A threonine on a helix of the target, an HTH TetR-type domain-containing protein from Micrococcales, lies against two side chains of the starting binder, a 115-residue nanobody. Nonpolar and charged residues surround it. All structures and binding effects here are computed, and none has been tested by experiment.

Target sequence: MARLPIAVRRLEILEGAMLALKERGLADLRIKDIADASGASTATIHYHFSDLGELLLSVHDLATDRFARARVDLVATEPDAREKLRLLAATGLPVDEHDALVSALYELHSLHRKYPTHKRLVKLLFDQQVDLYAAVFEIGVAQGHFTLTRPARDLAALAVALEDAFGLHITSESGSITVPSAQRLLGVFLAEATGCDIEVAP

Starting nanobody: QVQLQESGGGLVQPGGSLRLSCAASGSISSALGMGWYRQPPGKQREWVATIRRNGKISYADSVKGRFAISRDNAKNTVYLQMNDLKPEDTAVYYCNAGGRYENSWGQGTQVTVSS

Numbering runs sequentially along each chain, with no antibody scheme. The threonine is target Thr77, touched by binder Trp47 and Thr50. The binder's CDR2 loop faces target Glu78, Glu83, Arg86 and Leu87, while CDR3 reaches target Arg66, Asp73 and the stretch from Thr91 to Leu101. Each candidate carries substitutions in the binder and is compared with the parent sequence, the best design up to that point.

## Candidate 1

Q: Is R52P a predicted upgrade over the parent sequence for binding?

A: No, it is a large downgrade. Binder Arg52, in CDR2, rests on target Leu87, close to the like-charged Arg86. With proline, no reliable complex emerges. Proline lacks arginine's reach and charge and also constrains the backbone, any of which could matter.

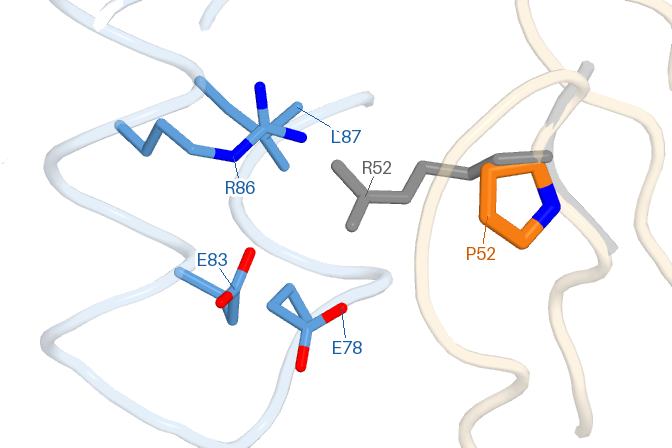
R52P overlaid on the parent's pose near target Glu83, Arg86 and Leu87, with the old side chain gray, the new one orange and target residues blue. The close-ups each come from a single predicted structure, whose polar contacts are dashed; the discussion ignores those that don't recur across predictions.

## Candidate 2

Q: Is the R52F/K56Y variant predicted to be the better binder?

A: No, it is predicted to be far worse. In the parent, binder Lys56 forms a salt bridge with target Glu78 and leans on Glu83. The variant has no dependable placement. Removing two positive charges from CDR2 beside these acids is a plausible cause, but neither substitution can be blamed alone.

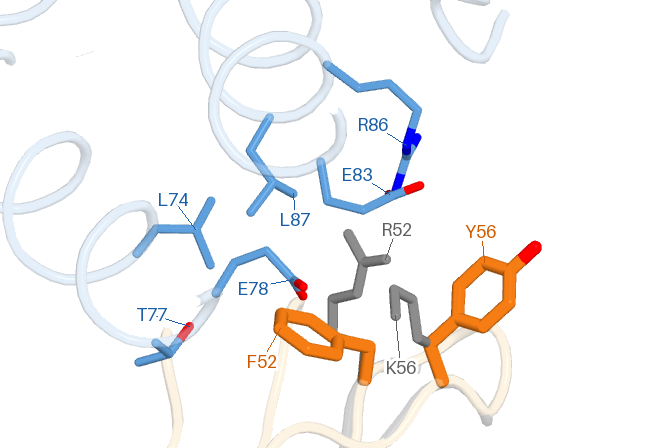
R52F/K56Y overlaid on the parent's pose near target Glu78, Glu83, Arg86 and Leu87.

## Candidate 3

Q: Good or bad for predicted binding: Y101W?

A: Very bad. Binder Tyr101, in CDR3, nestles among target Arg66, Phe67, Val95, Asp99 and Leu101, and hydrogen-bonds to Asp99. With tryptophan, the docking becomes uncertain. The larger ring probably fits poorly, and it lacks tyrosine's hydroxyl.

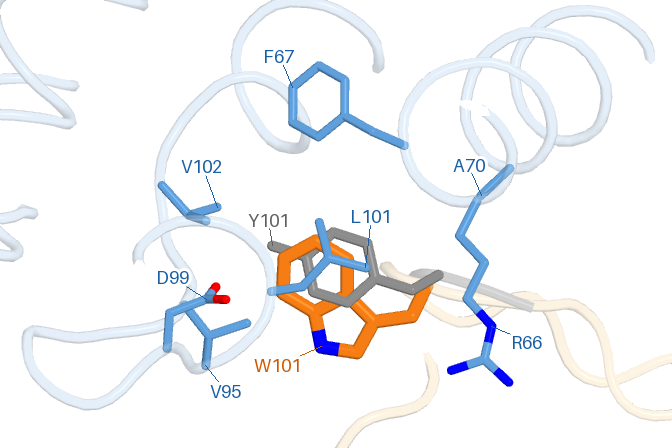
Y101W with target Arg66, Phe67, Val95, Asp99 and Leu101.

## Candidate 4

Q: Would R52S be expected to bind any differently from the parent sequence?

A: Yes, much more weakly. Serine yields no credible pose, although it removes the like-charge pairing with target Arg86. Since serine imposes none of proline's rigidity, the likelier problem is losing arginine's charge or its reach to target Leu87.

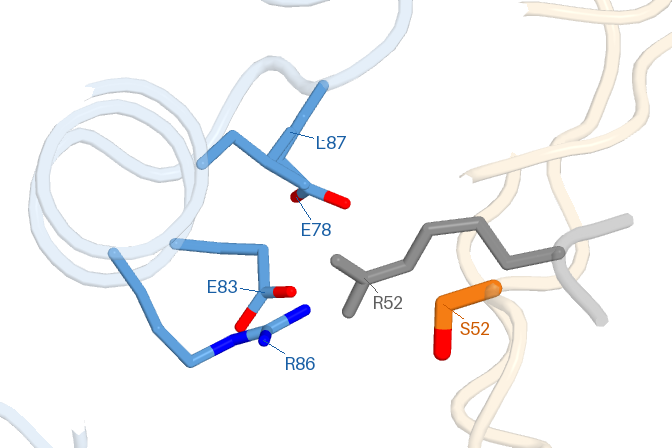
R52S with target Glu78, Glu83, Arg86 and Leu87.

## Candidate 5

Q: Is modeled binding worse or better with S58R?

A: Better. Binder Ser58, in CDR2, hydrogen-bonds to target Glu78. Arginine forms a salt bridge there instead and also lies against Glu83, which seems to suit this acidic patch. The pose shifts: binder Tyr37 now touches and hydrogen-bonds to target Thr77, Trp47 leaves that residue, and Lys56 gives up its bridge to target Glu78. S58R joins the parent sequence.

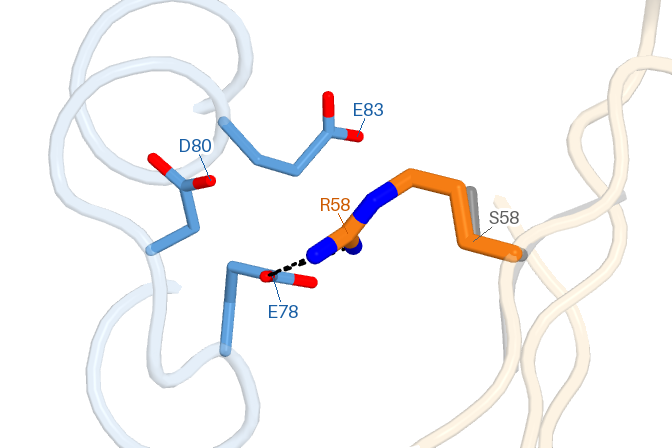
S58R with target Glu78, Asp80 and Glu83, the old binder overlaid on the new pose.

## Candidate 6

Q: Does R52I count as a predicted upgrade?

A: No, it is a steep downgrade. In the shifted pose, binder Arg52 lies along target Arg86 and forms salt bridges with Glu83 and Glu199. Isoleucine can make neither bridge, and the complex is no longer well defined. The nearby acids probably more than offset the repulsion between the arginines.

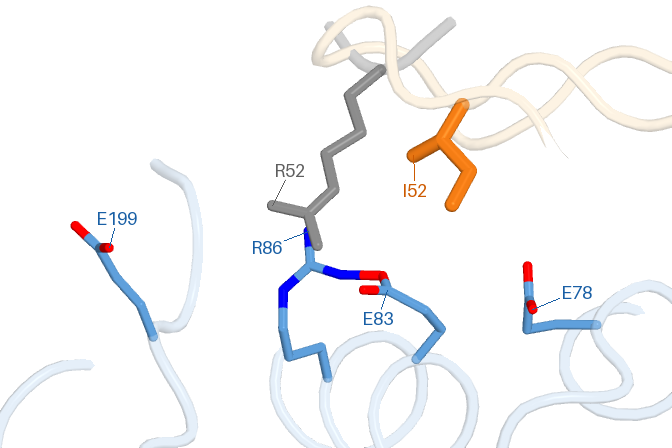
R52I with target Glu83, Arg86 and Glu199.

## Candidate 7

Q: Is the R100H variant predicted to be the better binder?

A: Yes, it is predicted to be better. In CDR3, both side chains hydrogen-bond to the backbone of target Thr91 and Leu93 and press against Thr91 and Val95. The contacts therefore do not explain the gain, though a compact ring may cost less to hold in place than a flexible arginine. R100H is carried forward.

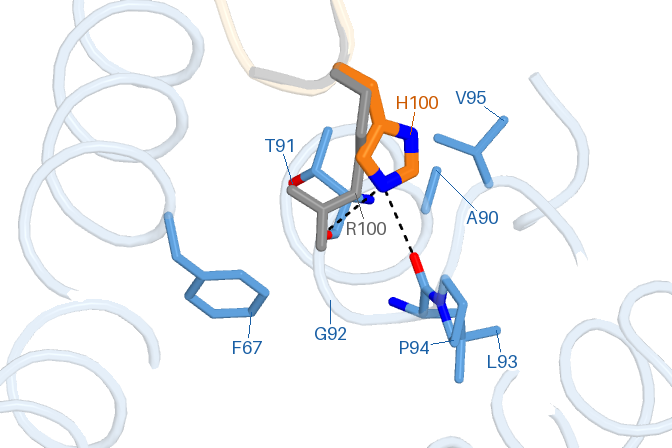
R100H with target Thr91, Leu93, Pro94 and Val95.

## Candidate 8

Q: Good or bad for modeled binding: N103R?

A: Bad. Binder Asn103, in CDR3, touches target Asp73 and hydrogen-bonds to its backbone. Arginine trades that bond for one to target Thr77 and adds contact with Leu74. Binder Tyr37 loses a hydrogen bond to Thr77, while Arg52 picks up a bridge to target Glu199. The long side chain may crowd this spot, but the mixed changes leave the cause unclear.

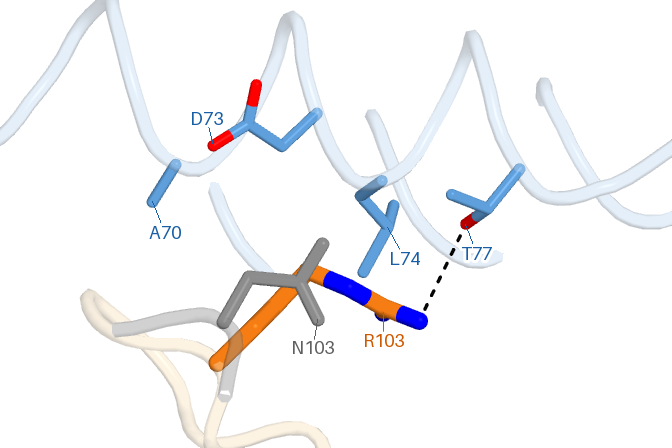
N103R with target Asp73, Leu74 and Thr77.

## Candidate 9

Q: Would L32Y/N103T be expected to change how the nanobody binds?

A: Yes, it is expected to bind more strongly. Binder Leu32, in CDR1, touches only target Pro202, whereas tyrosine also covers Leu87, Ala90 and Thr91. Binder Thr103 merely grazes the helix around target Asp73. Binder Arg52 swaps target Glu83 for Glu199 and bonds to the Pro202 backbone. The ring's broader packing is a likely benefit, but the two effects are not separated. Both substitutions enter the parent sequence.

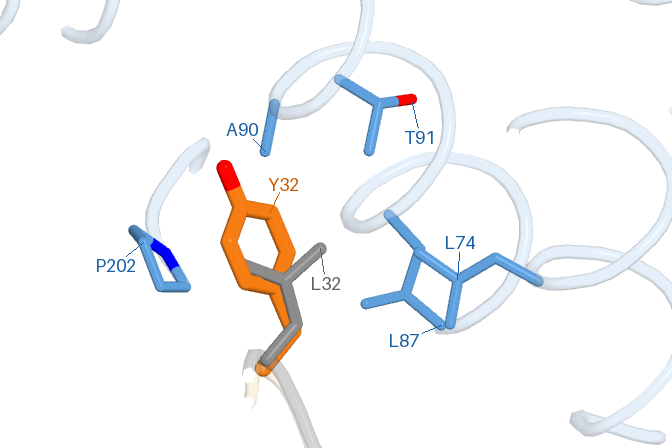
L32Y with target Leu87, Ala90, Thr91 and Pro202.

## Candidate 10

Q: Is predicted binding worse or better with T50L?

A: Much worse. Binder Thr50, in CDR2, only brushes target Glu78, and leucine makes similarly faint contact with Thr77, Glu78 and Pro79. Meanwhile, binder Arg52 turns to target Glu78 and abandons Arg86, Glu199 and Pro202. The added bulk may be displacing that arginine.

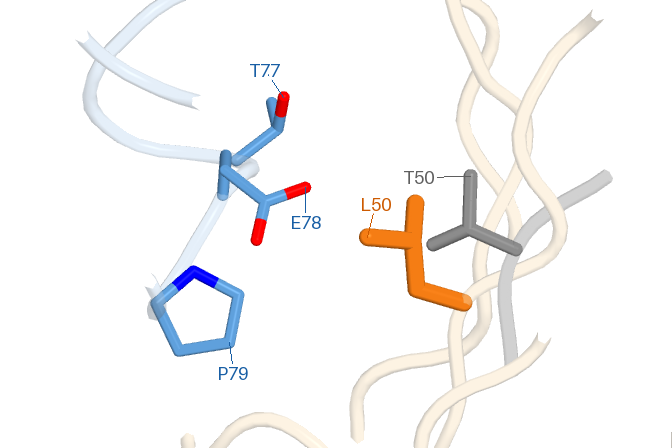
T50L with target Thr77, Glu78 and Pro79.

## Candidate 11

Q: Is R53W/H100I an upgrade in predicted binding?

A: No, it is a major downgrade, with no trustworthy pose. In the parent, binder Arg53 in CDR2 touches target Pro202, and His100 bonds to the backbone of target Thr91 and Leu93. Isoleucine's side chain cannot make those bonds, but the bulky tryptophan could also be responsible.

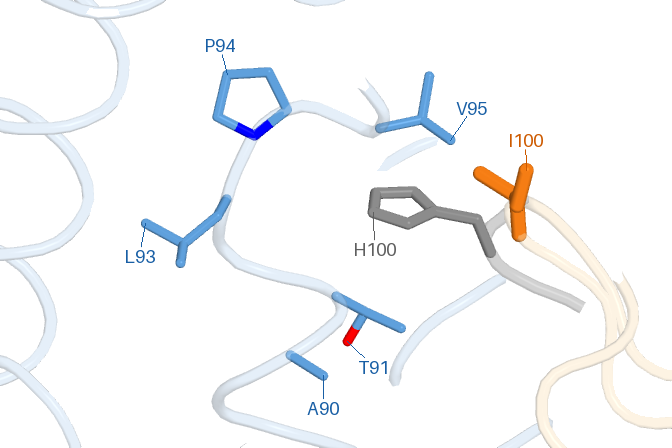
H100I overlaid on the parent's pose near target Thr91, Leu93 and Val95.

## Candidate 12

Q: Is the K56H variant predicted to bind better?

A: No, it is predicted to be comparable. Neither lysine nor histidine at this CDR2 position holds a lasting contact with the target in this pose, which may explain the tolerance. A few contacts elsewhere change with little net effect, and the parent keeps Lys56.

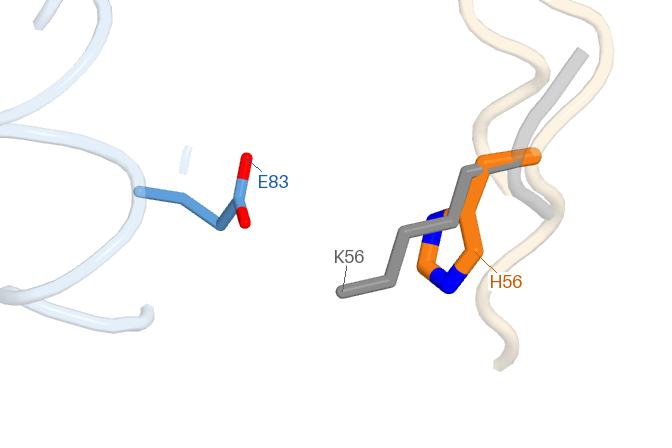
K56H with target Glu83.

## Candidate 13

Q: Good or bad for computed binding: N96D?

A: Very bad. Binder Asn96, at the base of CDR3, just reaches target Thr77, and aspartate makes no persistent contact. So small a change in contacts does not account for the drop. A negative charge may be unwelcome facing this acid-rich surface, or it may disturb the loop.

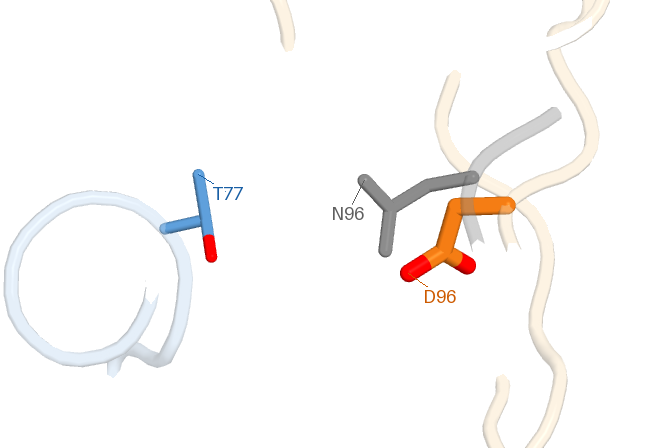
N96D with target Thr77.

## Candidate 14

Q: Would H100K be predicted to bind any differently from the parent sequence?

A: Yes, more weakly. Lysine keeps the hydrogen bonds to the backbone of target Thr91 and Leu93, and still touches Val95, but it lies against Pro94 in place of Thr91. Binder Arg52 also loses its bond to target Pro202. The backbone bonds alone apparently cannot match the fit of histidine's ring.

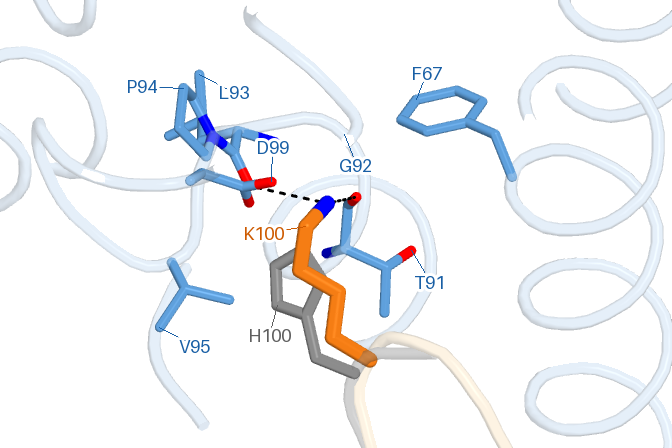
H100K with target Thr91, Leu93, Pro94 and Val95.

## Candidate 15

Q: Is modeled binding worse or better with H100T?

A: Far worse. Threonine retains only the contact with target Val95, losing both backbone hydrogen bonds and the packing against Thr91. It is probably too short to reach that backbone as histidine, arginine and lysine do. Extra contacts by binder Tyr37 and Tyr101 do not make up the loss.

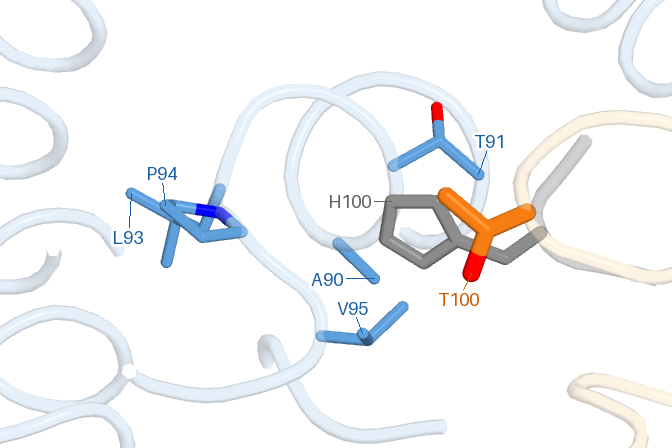
H100T with target Thr91, Leu93 and Val95.

## Candidate 16

Q: Is I28V a predicted upgrade over the parent sequence?

A: Yes, it is an upgrade. Neither side chain at this CDR1 position stays in contact with the target, so any effect is presumably indirect. Binder Tyr32 gains contact with target Leu74, while Arg53 leaves target Pro202. The smaller residue may let the loop settle differently. I28V is carried forward.

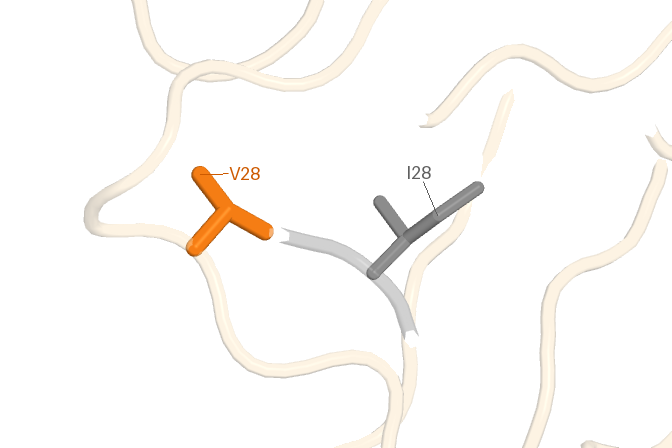
I28V with the old binder overlaid on the new pose and no target residue near enough to draw.

## Candidate 17

Q: Is the Y32V/N54V variant predicted to be the better binder?

A: No, it is predicted to be much worse. Binder Tyr32 spans target Leu74, Leu87, Ala90, Thr91 and Pro202 and hydrogen-bonds to the Ala90 backbone. Valine keeps only Leu74. In CDR2, binder Asn54 skims target Glu199, whereas Val54 rests on Pro202. Losing the ring is the likelier cause, though it is not tested alone.

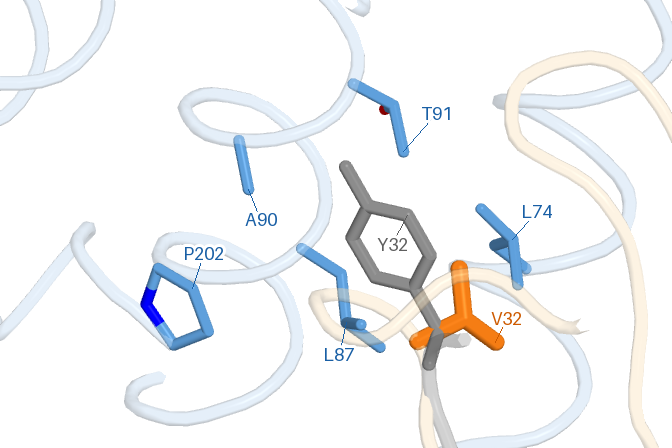
Y32V with target Leu74, Leu87, Ala90, Thr91 and Pro202.

## What the predictions favor

The best design overall is candidate 16, carrying I28V/L32Y/S58R/R100H/N103T. It is predicted to bind far better than the starting nanobody, and its interface is modeled with confidence.

Final sequence: QVQLQESGGGLVQPGGSLRLSCAASGSVSSAYGMGWYRQPPGKQREWVATIRRNGKIRYADSVKGRFAISRDNAKNTVYLQMNDLKPEDTAVYYCNAGGHYETSWGQGTQVTVSS

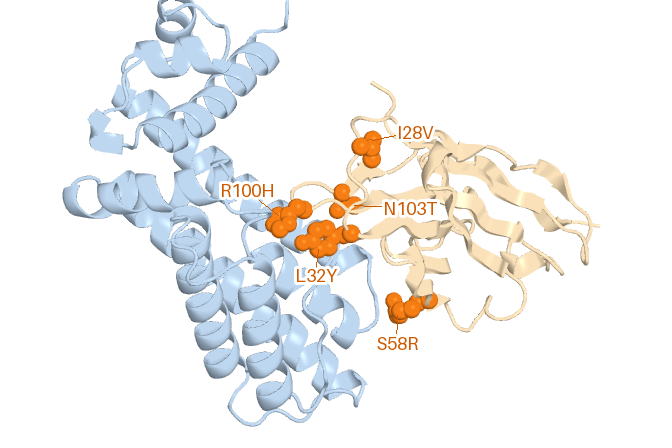
The whole final complex, with the target pale blue, the binder pale orange and side chains that differ from the start as orange spheres.

The predictions favor long, positive side chains in CDR2 facing the target's acids. Binder Arg58 pairs with target Glu78 and Asp80, and Arg52 pairs with target Glu199 while bonding to the Pro202 backbone. Binder Lys56 also reaches Glu199 in the final model, although histidine is tolerated there in an earlier parent.

They also favor rings matched to the neighboring surfaces. Binder Tyr32 covers the largely nonpolar patch around target Leu87 and Ala90, though it is only ever changed alongside another residue. Binder His100 combines packing with hydrogen bonds to the backbone of target Thr91 and Leu93, and Tyr101 bonds to target Asp99. In the framework, Tyr37 holds target Thr77 and Trp47 rests on target Pro79. Away from the interface, valine is preferred to isoleucine at binder position 28.

The models argue against replacing binder Arg52, despite its like-charged neighbor, and against putting leucine at 50, aspartate at 96, lysine or threonine at 100, tryptophan at 101 or arginine at 103.